Designing a minibinder against a RAD23c-like ubiquitin receptor

The target is the ubiquitin receptor RAD23c-like from Teleopsis dalmanni, or possibly one domain of it.

Target sequence: MKVNIRDFETRTYSVEIEPVDSILMLKEKIFEVLGHEYPVRQTLIYDGKIMSDQHIVKDYNISKDKYVLVLLNDEIPASILKPSSSSSSSIDENSD

The site spans a face of beta strands bearing target I45 and L71, loops carrying target F8 and I50, and a stretch from target I76 to K82. We begin with a helical binder of 92 residues that meets this surface mainly through helix 4.

Starting design: SIRAAFEEALRLIKNYLVRELGVPESAADDLVRRLRRAYRRNGPDDTDEFAKVFRQFSKKNGVSLKNAQMFFIVLVMDLQEAKEAEAAARSQ

Backbone model:
């Protein structure tokens, strides 16, 4: 299936993915399209939710006329995280 | 609460802007006001509106897009955690 991708500057891209592929696989395909070398952390947001790597694409019911927002970020400094949020790598794994 | 998580995220973002990035406090206060306005108008679920505010702030104040994305992610992450906590309490 084709998934529409938008970056933070509202530039658009498209990737081919299977509905049963993991979100981690989706991130790999986005990385290839964006042309980034050596790892930049990706955060994917669809329908206001951060997508979890261990979910599959079809869990999010991605529509052809909407987009997945891709954000490229480094490690978030602890000074900007809440103390409980310093373990919120689990938020990046949140489903739904 | 979701509103409490929002305000705490804004406080931490402002502190980082001023203390680590050297952004004038008046510019950081303007960002905070615009994020609060977006929250009042559209609620915590309109992440596109928050992204727009951070993107415009980056352009106006010379803060890198990398940092603007980081702030946006922190805000969405904290709001999502708060929404999930409220949903869990409700479904007990």
């Amino acid at each position: 299936m084709k998934v529409n991708i938008r970056d933070f500057e509202t530039r658009t891209y498209s990737v081919e993915i299977e509905p049963v592929d993991s979100i981690l696989m989706l991130k790999e395909k986005i990385f290839e399209v964006l042309g980034h070398e050596y790892p930049v952390r990706q955060t994917l947001i669809y329908d206001g939710k951060i997508m979890s790597d261990q979910h599959i694409v079809k869990d999010y019911n991605i529509s052809k006329d909407k987009y997945v927002l891709v954000l490229l970020n480094d490690e978030i400094p602890a000074s900007i995280l809440k103390p409980s949020s310093s373990s919120s790598s689990s938020i990046d794994e949140n489903s739904d | 609460s979701i509103r409490a998580a929002f305000e705490e995220a804004l406080r931490l973002i402002k502190n980082y802007l001023v203390r680590e990035l050297g952004v004038p406090e008046s510019a950081a206060d303007d960002l905070v006001r615009r994020l609060r306005r977006a929250y009042r108008r559209n609620g915590p679920d309109d992440t596109d509106e928050f992204a727009k505010v951070f993107r415009q702030f980056s352009k106006k104040n010379g803060v890198s897009l990398k940092n603007a994305q980081m702030f946006f992610i922190v805000l969405v992450m904290d709001l999502q955690e708060a929404k999930e906590a409220e949903a869990a309490a409700r479904s007990q």

Every structure and outcome here is a computed prediction, and none has been tested in the laboratory. Each candidate carries replacements in the binder and is compared with the current lead, initially the starting design.

Q: What happens with A51I in helix 3 and Q80M in helix 4?

A: The candidate ranks far worse. Binder Q80 lies against target K49 and I50 and hydrogen bonds to the I50 backbone, which a methionine side chain cannot do. Binder A51 grazes target F8. Neither new residue holds a steady contact and the binder shifts, though either replacement could be responsible.

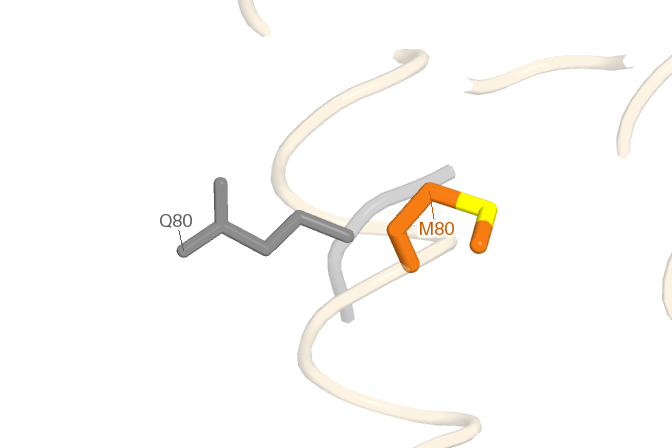
Q80M, with the old binder laid onto the new pose, the old side chain gray and the new orange; target residues, blue in close-ups, are out of range here. Dashes in these pictures mark polar contacts in a single prediction; the description keeps to bonds found in a majority of the models.

Q: How about Y16F in helix 1 with V74A in helix 4?

A: The modelled interface deteriorates. Binder F16 keeps target I80 but loses P77, while the small alanine trades target I76 and I80 for L81. Binder L12 and I13 also leave target I80, so thinner hydrophobic cover there may outweigh contacts gained elsewhere.

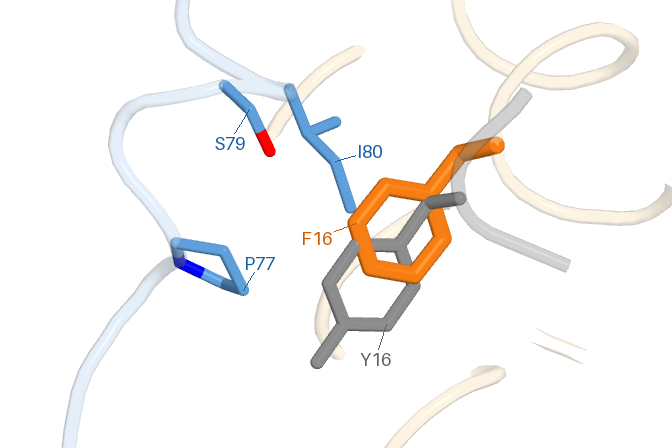
Y16F beside target P77, S79 and I80.

Q: What do E8Q in helix 1 and E84A in helix 4 do?

A: The ranking is about the same. Binder E8 rests against target K82, whereas glutamine only brushes K82 and P83. Binder position 84 has no steady contact either way, so neither acid seems essential.

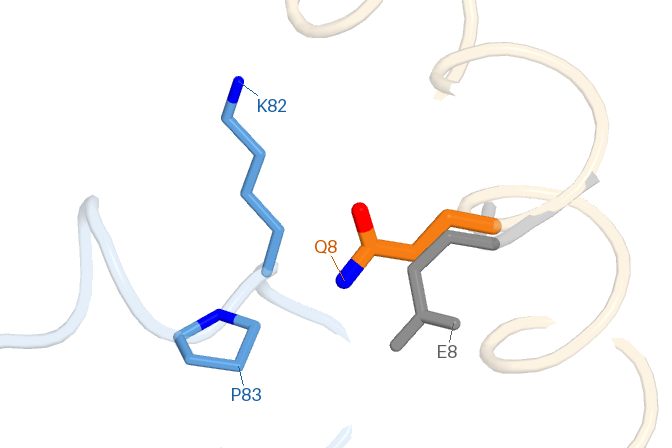
E8Q with target K82 and P83.

Q: Suppose helix 1 takes E8N and L12Y?

A: This ranks worse. The tyrosine keeps leucine's contacts with target I80 and K82 and adds a hydrogen bond to the I80 backbone. But binder N8 lets go of target K82, and contacts from binder I13, Y16 and K66 are lost, perhaps the price of accommodating a larger ring.

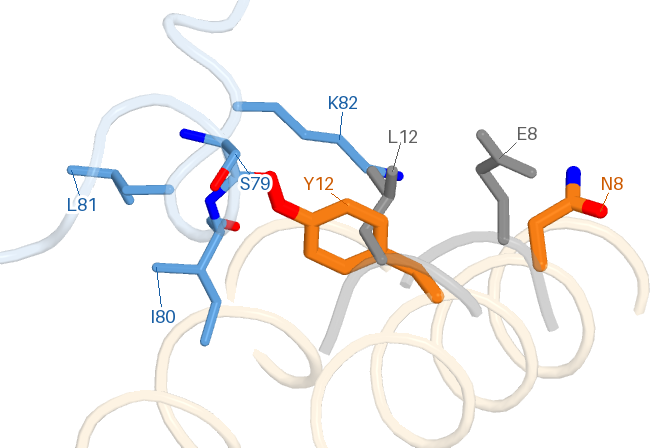
L12Y and E8N near target S79, I80, L81 and K82.

Q: What of D45R in a loop and T47D in helix 3?

A: The modelled interface improves greatly, and this candidate becomes the current lead. Where threonine simply leans on target G48, aspartate hydrogen bonds to its backbone and meets target I45. Binder position 45 goes from no steady contact to skimming target G48, and binder D48 gains a salt bridge with target R6. The new polar links plausibly anchor helix 3, although the replacements are not tested separately.

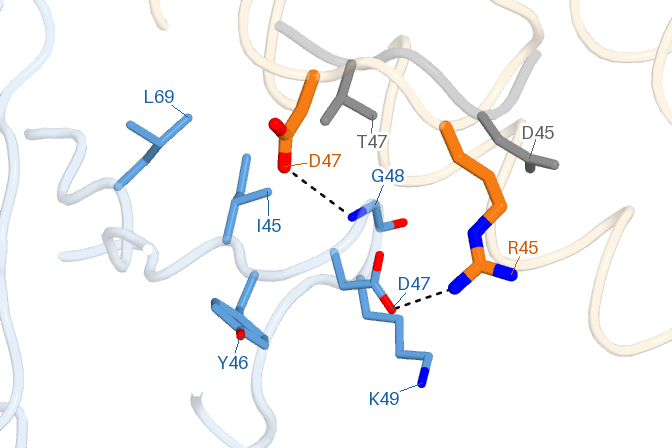
T47D and D45R with target I45, Y46, D47 and G48.

Q: How does helix 4 respond to F72N and I73M?

A: The calculation strongly disfavors the pair. Binder F72 spans target F8, I45, L69 and L71, while asparagine reaches only L71. Methionine retains isoleucine's partners, target T43, L71 and N73. Burying a polar amide in a hydrophobic patch is a likely cost, though the methionine may contribute.

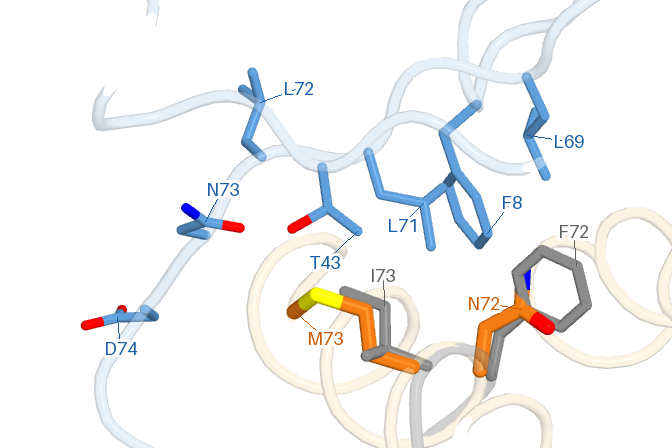
I73M and F72N facing target F8, T43, L69, L71 and N73.

Q: And F54Y in helix 3 with Q69M in helix 4?

A: The candidate ranks worse. Methionine keeps glutamine's contacts with target F8 and L71 but gives up its hydrogen bond to the backbone of target L72. That may explain the drop, as might the added hydroxyl at binder position 54, although either ring only grazes target F8.

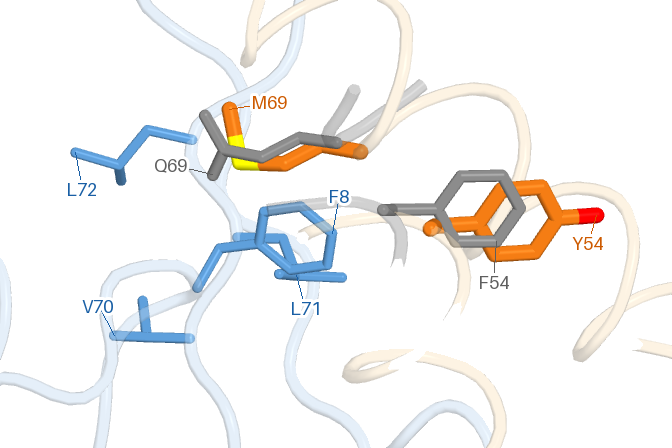
Q69M and F54Y with target F8, L71 and L72.

Q: What follows from L12K in helix 1 and I73N in helix 4?

A: The modelled interface deteriorates sharply. Leucine sits against target I80 and K82, whereas lysine merely skims that region. The asparagine hydrogen bonds to target T43 and meets L71 and I76, but loses target N73. The new bond apparently cannot repay the loss of hydrophobic side chains.

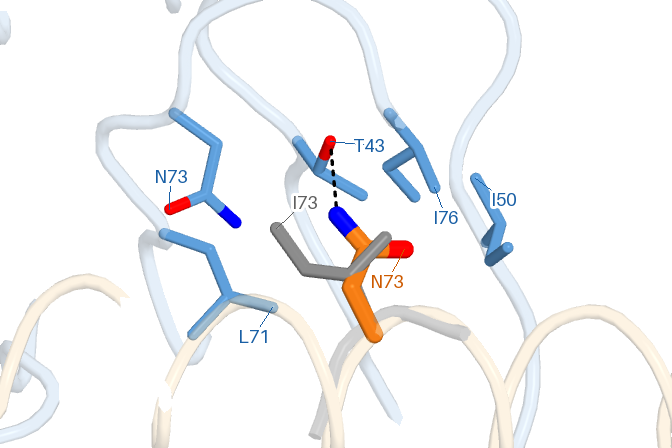
I73N among target T43, L71, N73 and I76.

Q: Where do A51Q in helix 3 and E81R in helix 4 take us?

A: They are disfavored by the calculation. Alanine touches target F8, and glutamine adds target L69 and hydrogen bonds to the backbone of target D7 and F8. Meanwhile, binder E81's salt bridge with target K82 gives way to a hydrogen bond from arginine to its backbone. Reversing the charge beside a lysine may cancel any gain.

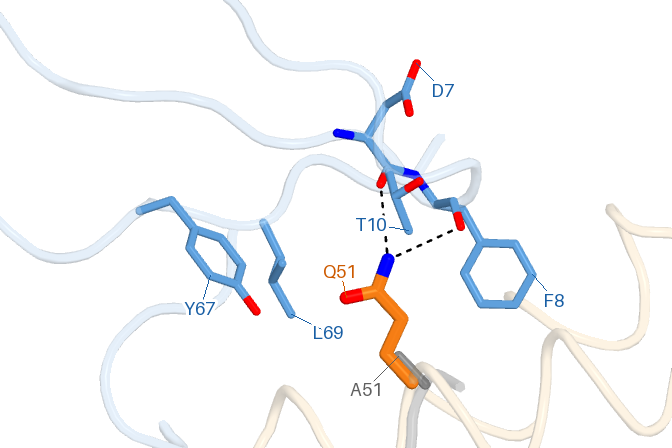
A51Q near target D7, F8 and L69.

Q: What if helix 4 carries Q80H and E81D?

A: It ranks far worse. The binder cannot be placed reliably, so its new contacts are unknown. Histidine and the shorter aspartate may fail to reproduce glutamine's hydrogen bond to target I50 and glutamate's salt bridge with target K82.

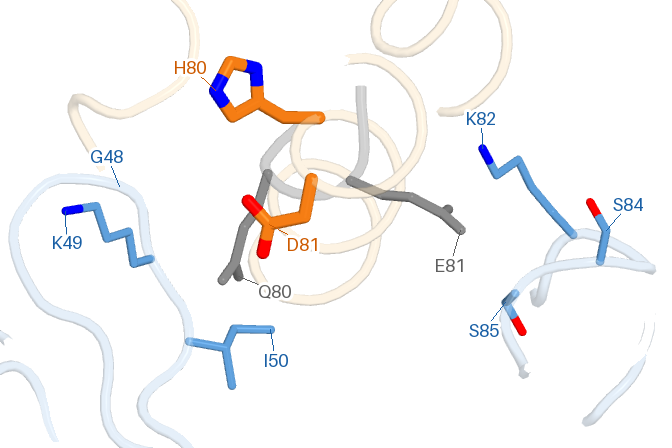
Q80H and E81D laid onto the earlier pose, with target K49, I50 and K82.

Q: How do Y16L in helix 1 and I73H in helix 4 fare?

A: They are heavily disfavored, and again no trustworthy arrangement emerges. In the current lead, binder Y16 covers target P77 and I80, and binder I73 fits against target T43, L71 and N73. A shorter side chain at the former and a polar ring at the latter could each spoil the fit.

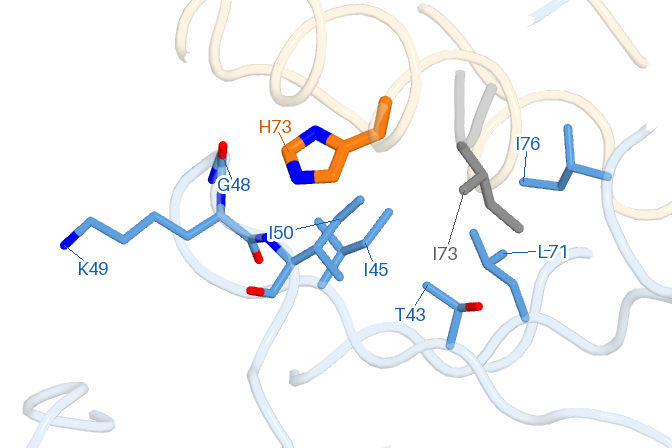
I73H laid onto the earlier pose, near target T43, I45 and L71.

Q: What would you expect from F72M and D78P in helix 4?

A: The ranking hardly moves. Of phenylalanine's partners, methionine keeps only target L71, and proline drops aspartate's contact with target K82. Helix 1 loses contacts too, but gains, including a hydrogen bond from binder D47 to the backbone of target D47, may compensate. An aromatic ring seems optional at binder position 72.

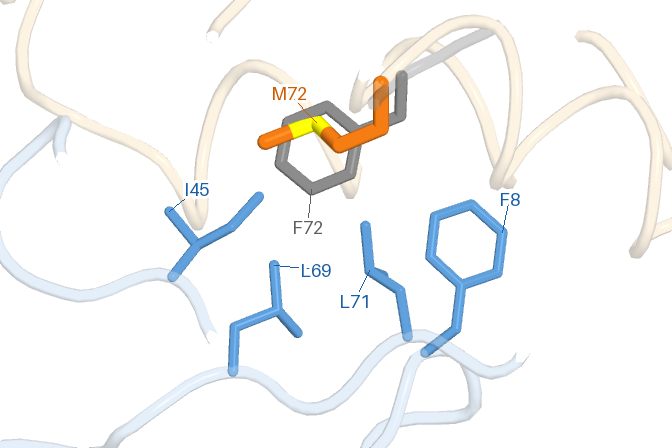
F72M with target F8, I45, L69 and L71.

Q: And from F54L in helix 3 with D78N in helix 4?

A: The modelled interface deteriorates greatly. Binder position 54 only brushes target F8 before and after, asparagine loosens the contact with target K82, and binder V74 loses target I76. These small changes do not explain so large a drop. Since binder position 78 tolerates proline, F54 may be supporting the binder's own fold.

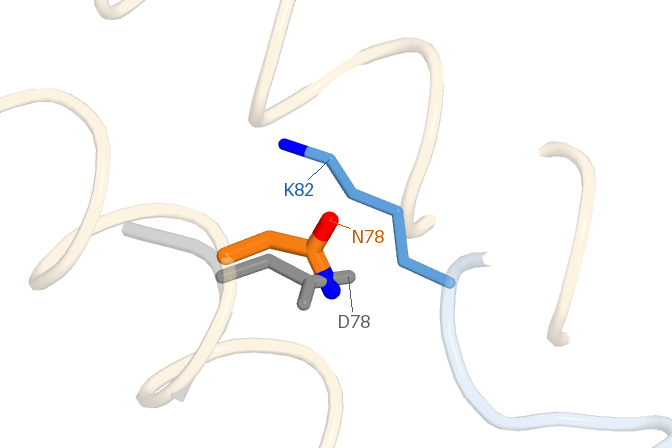
D78N beside target K82.

Q: What comes of L65M and A68M in helix 4?

A: The pair ranks worse. Both positions still touch target F8, but binder position 65 loses target E9. A long side chain in place of alanine might crowd target F8, though the contacts do not establish this.

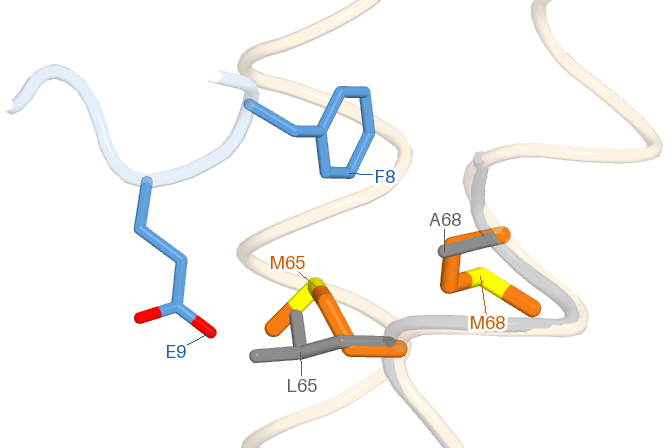
L65M and A68M with target F8 and E9.

Q: Staying in helix 4, what about F72L and K83M?

A: The calculation favors this candidate, which becomes the current lead. Leucine holds target F8 and L71 while releasing I45 and L69. Binder K83 places a positive charge near target K49, and methionine removes it, lightly touching target G48. Binder D47 gains a hydrogen bond to the backbone of target D47, although binder D48 loses its salt bridge with target R6. Relief of repulsion is a plausible reason, but neither replacement is isolated.

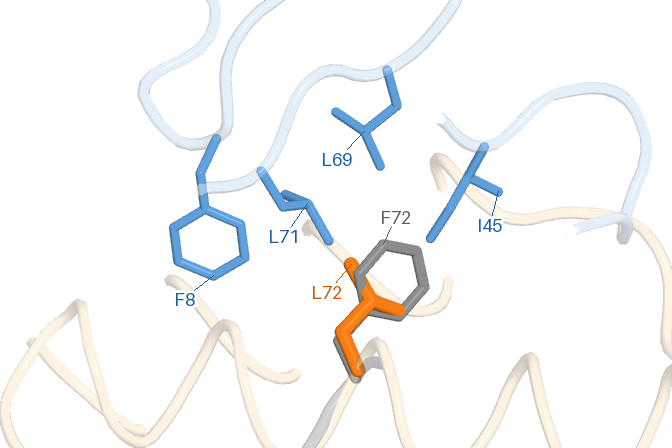
F72L facing target F8, I45, L69 and L71.

Q: How does I13W in helix 1 work out with M70I in helix 4?

A: The modelled interface deteriorates. Tryptophan meets target I80 as isoleucine does, but binder position 70 loses target P77 while keeping I76, and binder F71 leaves target I80. The new shapes probably fit this hydrophobic stretch less closely.

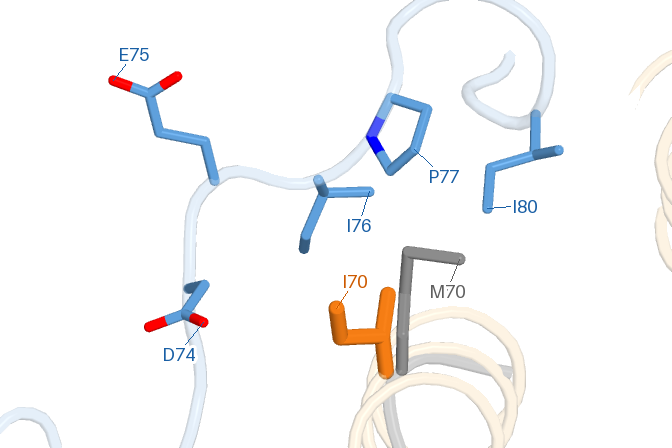
M70I near target I76, P77 and I80.

Q: What is the effect of Q69E and D78A in helix 4?

A: The candidate ranks about level, so the current lead stays. Glutamate preserves glutamine's contacts with target F8 and L71 and, unlike methionine earlier, the hydrogen bond to target L72. Alanine gives up target K82, again suggesting that this contact of binder D78 is dispensable.

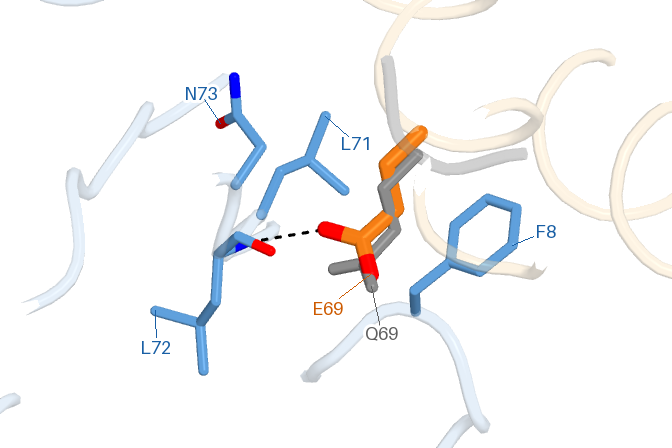
Q69E with target F8, L71 and L72.

Q: Suppose R45F in the loop accompanies Q80Y in helix 4?

A: This ranks far worse. Arginine lies against target D47, which phenylalanine scarcely reaches. Tyrosine stays beside target K49 but lacks glutamine's hydrogen bond to the backbone of target I50, a possible anchor for helix 4. The bond between binder D47 and target D47 also disappears.

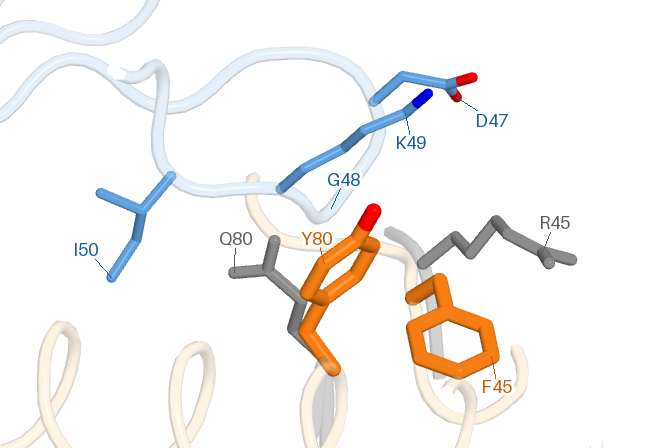
Q80Y and R45F with target D47, G48, K49 and I50.

Q: And if R45F comes with L65F in helix 4?

A: The calculation shows no clear preference, and the current lead stays. Binder F45 rests on target G48 instead of D47, and binder F65 keeps leucine's contacts with target F8 and E9. Because R45F is tolerated here, Q80Y is the likelier cause of the previous drop.

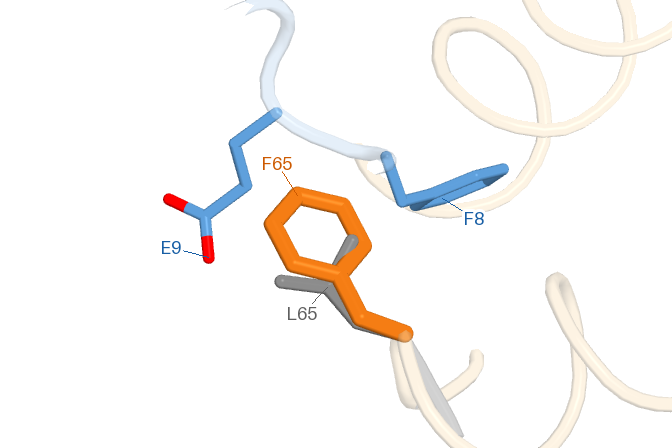
L65F beside target F8 and E9.

The best design overall carries D45R, T47D, F72L and K83M. It ranks far better than the start, and its interface is predicted with confidence.

Final design: SIRAAFEEALRLIKNYLVRELGVPESAADDLVRRLRRAYRRNGPRDDDEFAKVFRQFSKKNGVSLKNAQMFLIVLVMDLQEAMEAEAAARSQ

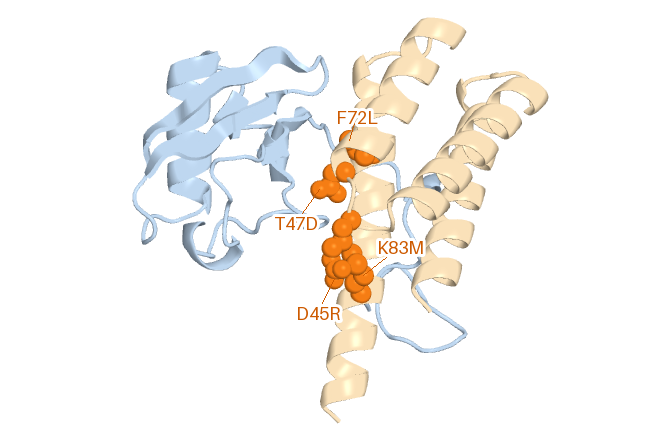
The final complex, with the target pale blue, the binder pale orange and side chains that differ from the start as orange spheres.

Since replacements come in pairs, lessons about single positions remain inferences. The predictions favor a hydrophobic center on helix 4, with leucine or another sizeable nonpolar residue at binder position 72 against target F8 and L71, and isoleucine at 73. They also favor keeping binder L12, I13, Y16, M70, F71 and V74 around target I76, P77 and I80, along with binder F54 and the small A51 and A68 near target F8.

Around that center, they favor side chains that hydrogen bond to the target's backbone: aspartate at binder position 47, glutamine or glutamate at 69, and glutamine at 80. Glutamate at binder position 81 suits target K82, and a neutral residue at binder position 83 appears to suit target K49. The changes to avoid, by these predictions, are polar residues in the hydrophobic center, positive charges beside the target's lysines, and the loss of binder Q80.